Client: How does a binder grip a surface where greasy side chains lie among charges and exposed backbone? That is the problem posed by this site on a bacterial DUF1805 domain-containing protein.

The target sequence is: MDAGAIQEHLELLQFDLARPLLVMKAPKGILGCGYINVETCNKTGEVCAIVTGVNTFDDMRKAKVVATSNKAVELGIQVGESGQDALNKMR

The starting binder, 68 residues long, is: MSKLRLYLLIFASAYDYLFDRVDPEEAERLLRELFEQLKANAPDDPELNMSFEEFKARADAFVEEAQQ

Consultant: It has to cover the nonpolar groups without stranding polar ones away from water. This minibinder has three helices. The first lies across the site, the second runs beside target F15, D16 and L17, and the third reaches target K43 and T44. Every structure and outcome here is a computed prediction, with no binding measured.

Client: Evaluate A to G at binder position 59: better binder, worse binder, or equivalent?

Consultant: Predicted to be equivalent. Neither residue makes steady contact with the target from this spot in helix 3. Glycine generally weakens helices, but no cost shows here. The parent sequence, meaning the best design so far, changes only when a mutation improves on it, so it stays.

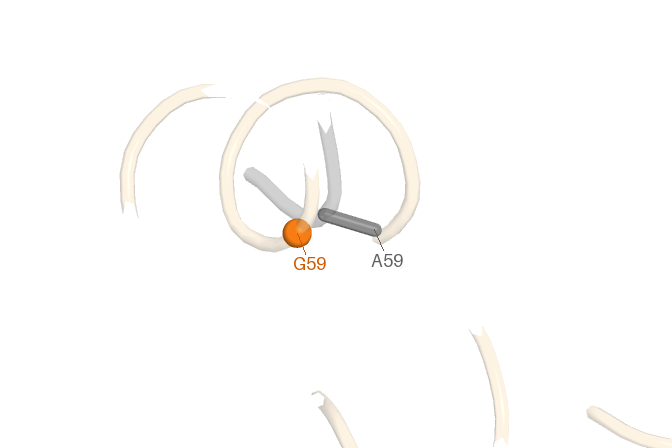
A to G at position 59, old side chain gray and new orange; target residues, blue in close-ups, are too distant to appear here. The close-ups each come from a single predicted structure, whose polar contacts are dashed; the text goes by what most predictions agree on, which may be fewer bonds.

Client: How does F to W at position 62 alter the way the binder recognises the target?

Consultant: Predicted recognition is essentially unchanged. Both rings rest against target T44 from helix 3, and the larger one finds no additional partner. F62 stays.

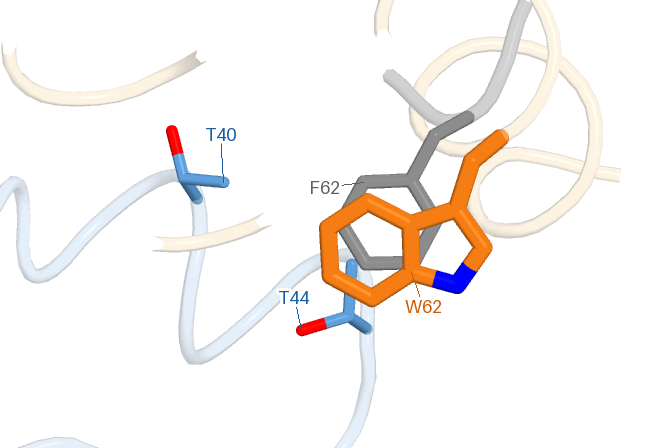
F to W at position 62, with target T40 and T44.

Client: Suppose I claim that the design with L to F at position 30 binds about as well as the parent sequence. True or false?

Consultant: False; it is predicted to bind worse. Binder L30, in helix 2, touches target L17. Phenylalanine keeps that contact and reaches target Y35, but binder Y17 loses target G34. The ring may crowd its neighbour, so an added contact need not be a gain. L30 stays.

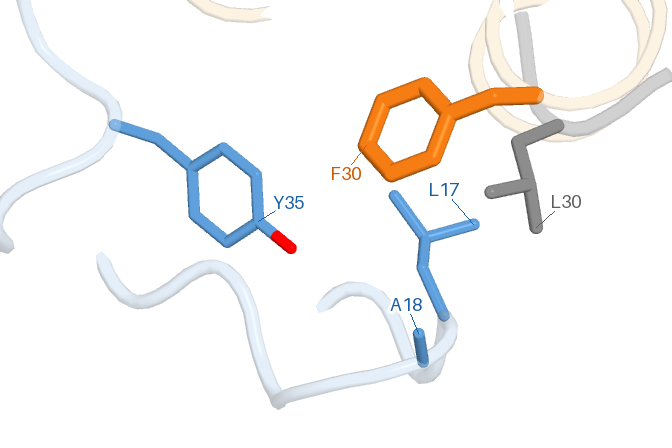
L to F at position 30, with target L17, A18 and Y35.

Client: With A to N at position 66, is binding tightened or loosened?

Consultant: Seemingly neither, in the prediction. Near the end of helix 3, alanine touches target K43 and T44, while asparagine keeps only T44. Elsewhere, binder M1 picks up target K25. These look like minor shifts at the rim, and the mutation is not kept.

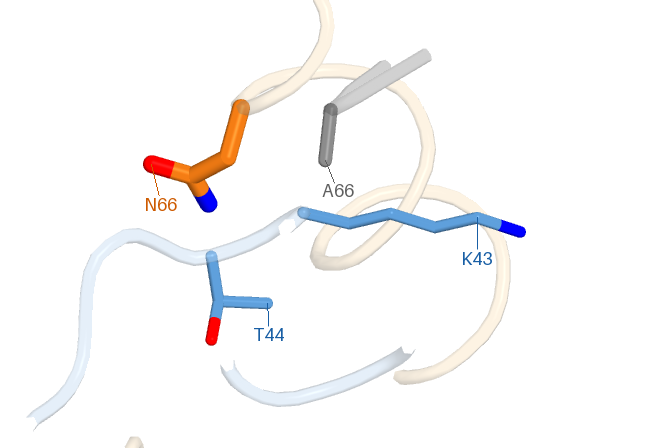
A to N at position 66, with target K43 and T44.

Client: Does Y to F at position 17, together with Q to N at position 37, bring a gain in affinity?

Consultant: No, the pair reduces predicted affinity. In helix 1, tyrosine lies against target G34 and Y35, while phenylalanine holds only Y35. In helix 2, glutamine touches target F15 and D16 and hydrogen-bonds to the D16 backbone; the shorter asparagine retains only F15. Binder N41 gains a hydrogen bond to target E11, and binder S13 loses its packing against target N37. Lost reach to the backbone is a plausible cause, but neither mutation is isolated. Both are dropped.

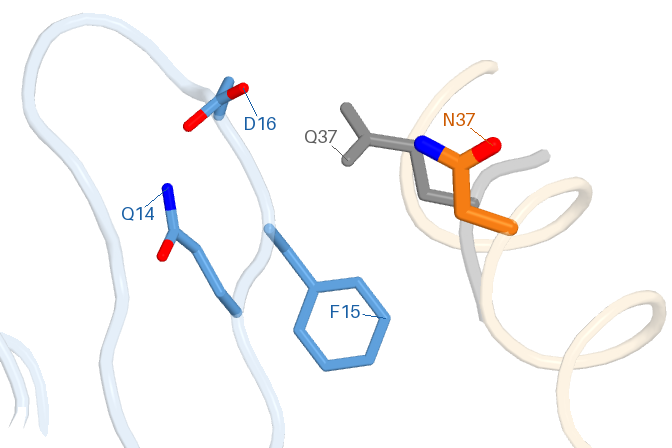
Q to N at position 37, with target Q14, F15 and D16.

Client: How do you rate E to K at position 33: better, worse or equivalent?

Consultant: A better binder, by prediction. The glutamate in helix 2 only grazes target D16, whereas lysine lies against it and hydrogen-bonds to its backbone. Replacing a negative charge with a positive one beside an aspartate probably helps too. K33 enters the parent sequence.

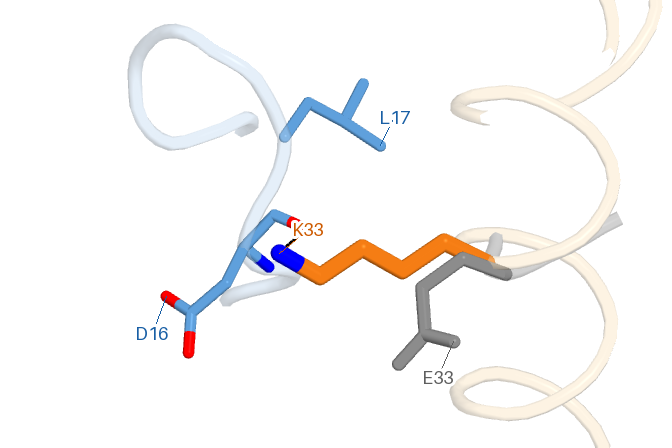
E to K at position 33, with target D16 and L17.

Client: What happens to recognition with L to Q at position 6 plus Y to F at position 17?

Consultant: Predicted recognition worsens greatly. Binder L6, in helix 1, sits against target L13 and K25, and glutamine loses L13. Binder R5 also loses its hydrogen bond to the backbone of target T44. This time F17 keeps the tyrosine's contacts with target G34 and Y35. I suspect the polar amide is a poor partner for a nonpolar strand surface, though the mutation at 17 may share the blame. Neither is kept.

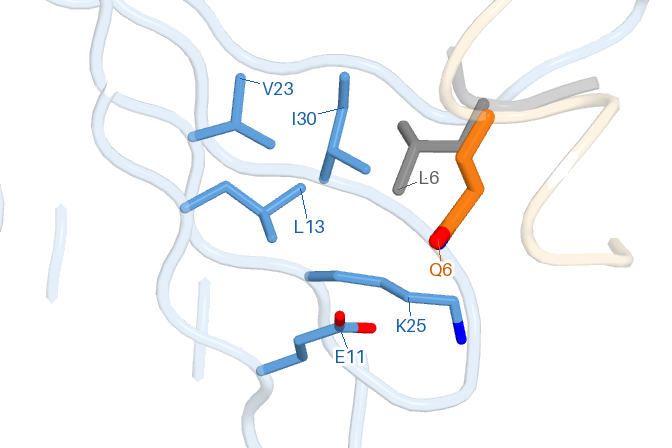
L to Q at position 6, with target E11, L13, V23, K25 and I30.

Client: True or false: L to R at position 30 leaves binding about equal to that of the parent sequence?

Consultant: False; the design is expected to bind worse. Arginine still touches target L17 and adds a hydrogen bond to its backbone, but binder K33 loses both its packing and its hydrogen bond with target D16. Positive charges a helical turn apart may be pushing each other away. The parent sequence stands.

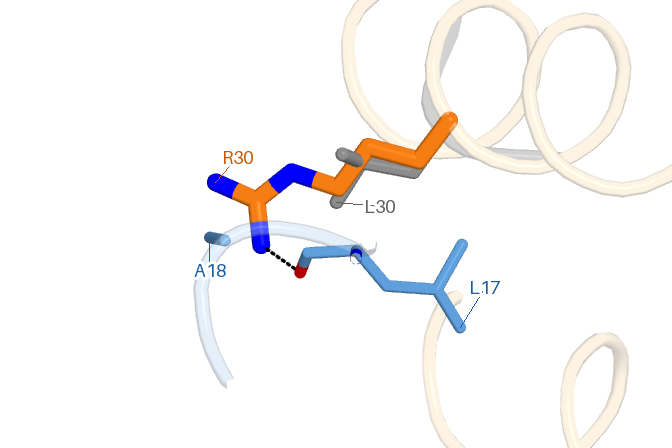
L to R at position 30, with target L17 and A18.

Client: Does I to E at position 10 tighten or loosen binding?

Consultant: It loosens it, by the look of the prediction. From helix 1, isoleucine meets target L21 and V23. Glutamate touches both and target F15 as well, while binder K33 loses its hydrogen bond to target D16. The likely cost is taking a carboxylate out of water and placing it among side chains that cannot satisfy it. I10 stays.

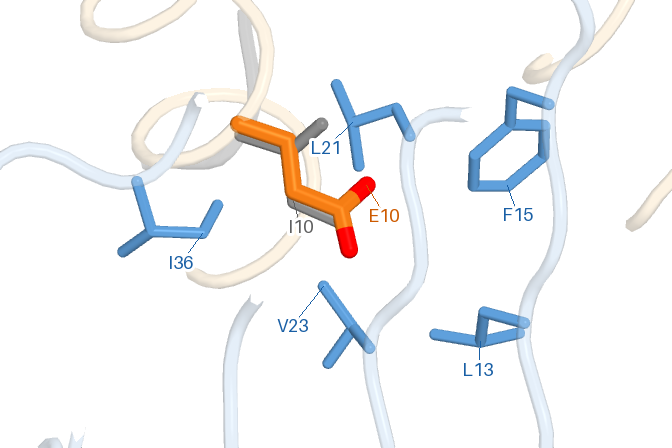
I to E at position 10, with target L13, F15, L21, V23 and I36.

Client: Is L to K at position 30 a gain-of-affinity mutation?

Consultant: No, it reduces computed affinity. Where leucine rests on target L17, lysine only brushes L17 and A18. Binder Y17 loses target G34, and binder K33 loses its hydrogen bond to target D16. Poorer packing and, as with arginine, repulsion from K33 could both contribute. The mutation is dropped.

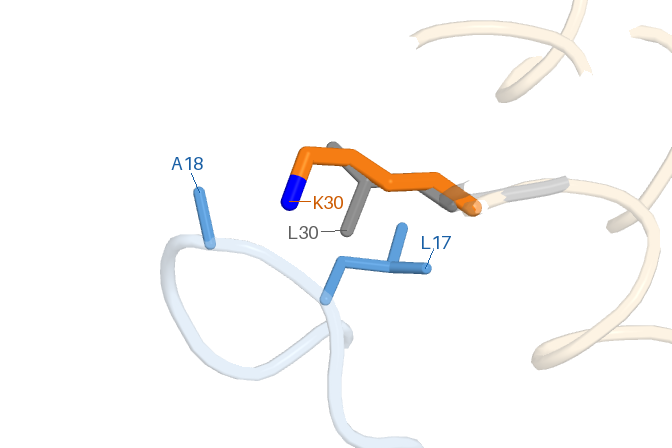
L to K at position 30, with target L17 and A18.

Client: Evaluate A to E at position 66: better, worse or equivalent?

Consultant: Equivalent, as modelled. In the current parent sequence alanine touches target T44; glutamate gives that up and only skims target K43, forming no salt bridge despite the opposite charges. Together with the asparagine result, this suggests a tolerant position. A66 stays.

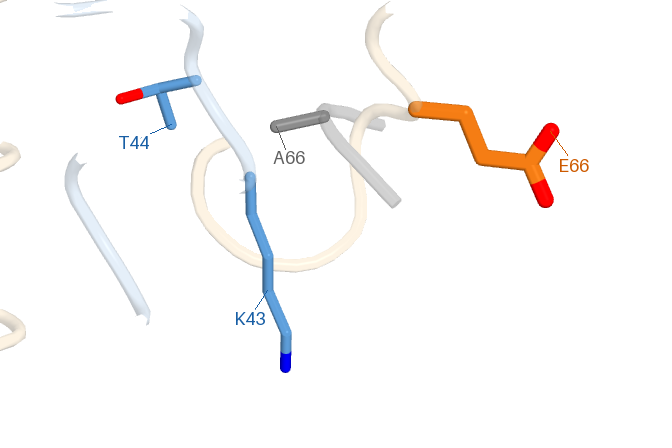
A to E at position 66, with target K43 and T44.

Client: How does L to M at position 38 alter recognition?

Consultant: Predicted recognition improves. Either side chain reaches from helix 2 to target F15, but with methionine, binder Y7 also settles against target L13 and F15. Meanwhile binder K33 stops packing against target D16, and binder N41 leaves target F15. The flexible, unbranched methionine may let its neighbours fit better around the target's ring. M38 joins K33 in the parent sequence.

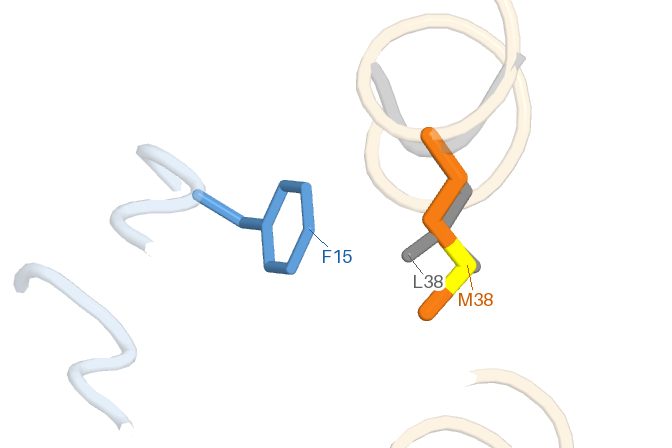
L to M at position 38, with target F15.

Client: Here is a claim: Y to F at position 7 with L to E at position 30 binds about as well as the parent sequence. True or false?

Consultant: False; the design is predicted to bind better. In helix 1, F7 keeps the tyrosine's contacts with target L13 and F15, without bringing a hydroxyl near that greasy patch. E30 touches target L17, as leucine does, and adds a hydrogen bond to the backbone of target A18, where an amide NH would suit a carboxylate. Binder L34 gains target L21, while binder K33 loses its hydrogen bond to target D16. Either mutation or both could be responsible, and both are carried forward.

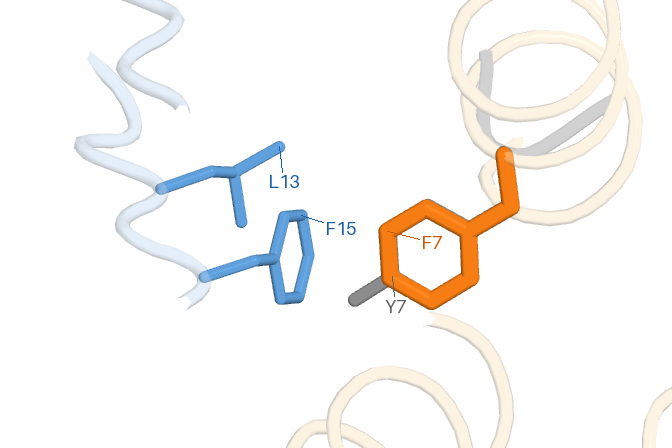
Y to F at position 7, with target L13 and F15.

Client: With K to R at position 3 and Q to N at position 67, is binding tightened or loosened?

Consultant: Apparently neither, as computed. Arginine preserves the salt bridge from helix 1 to target E11, and asparagine preserves the contact from helix 3 to target K43. Similar chemistry seems to do the same job, and the parent sequence stands.

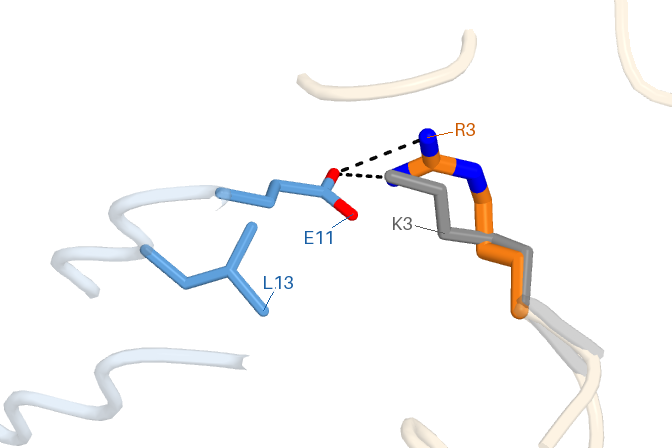
K to R at position 3, with target E11 and L13.

Client: Do D to G at position 44 and N to D at position 49 raise affinity?

Consultant: No, predicted affinity is about the same. Both are binder loop positions with no lasting target contact before or after. Neither mutation is kept.

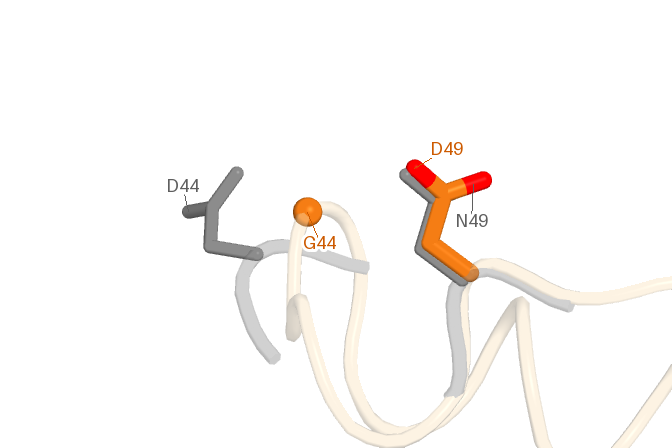
D to G at position 44 and N to D at position 49, with no target residue near enough to draw.

Client: Evaluate E to A at position 30 with M to E at position 38: better, worse or equivalent?

Consultant: A worse binder, by prediction. Alanine loses the hydrogen bond to target A18 and scarcely reaches target L17. E38 still touches target F15, but sets a charge against the ring. Elsewhere, binder K3 loses its salt bridge to target E11, binder F7 loses target L13, and binder I10 loses target I36. Binder K33 regains its hydrogen bond to target D16 without rescuing the design. Either mutation could do harm, and both are dropped.

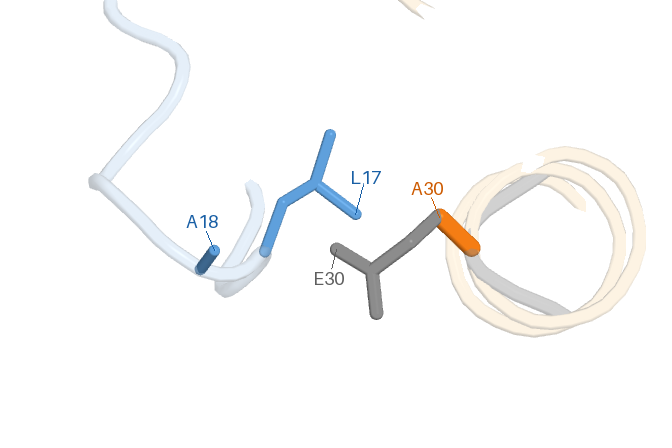
E to A at position 30, with target L17 and A18.

Client: Which design is best overall?

Consultant: The one with Y to F at position 7, L to E at position 30, E to K at position 33 and L to M at position 38. It is predicted to bind far better than the start, with a confidently modelled interface.

Its sequence is: MSKLRLFLLIFASAYDYLFDRVDPEEAERELRKLFEQMKANAPDDPELNMSFEEFKARADAFVEEAQQ

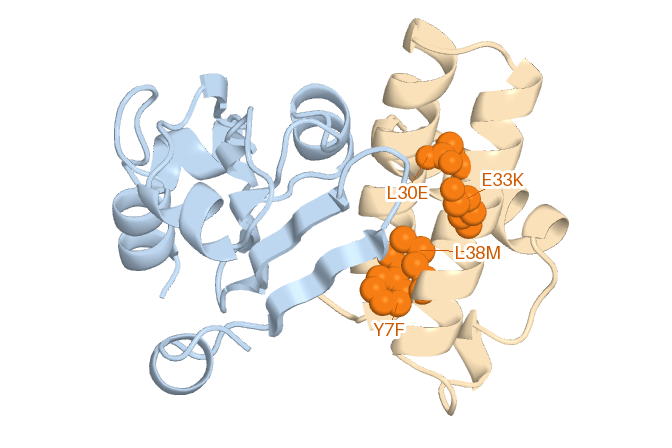
The whole final complex, target pale blue and binder pale orange, with side chains that differ from the start as orange spheres.

Client: So what does this target want from a binder?

Consultant: The predictions favor a nonpolar centre: binder L6, F7, I10, L34 and M38 covering target L13, F15, L21 and V23, with methionine preferred to leucine at 38. Binder L9 extends the packing to target T40 and C41, and binder Y17 to target G34 and Y35.

Around that centre, they favor polar side chains that reach the target's backbone: binder S13 to N37, binder Q37 to D16, and binder E30 to A18, though the gain with E30 is seen only alongside F7. Binder K3 and R5 supply positive charges for target E11 and E46. Lysine is preferred to glutamate at binder position 33, although its contacts with target D16 do not survive in the best design, so charge may matter more there than the hydrogen bond.

Binder positions 44, 49, 59, 62, 66 and 67 appear indifferent to the mutations tried. The predictions argue against glutamate at 10 and against phenylalanine or a positive charge at 30. With less certainty, because these come in pairs, they also discourage glutamine at 6, phenylalanine at 17, alanine at 30, asparagine at 37 and glutamate at 38.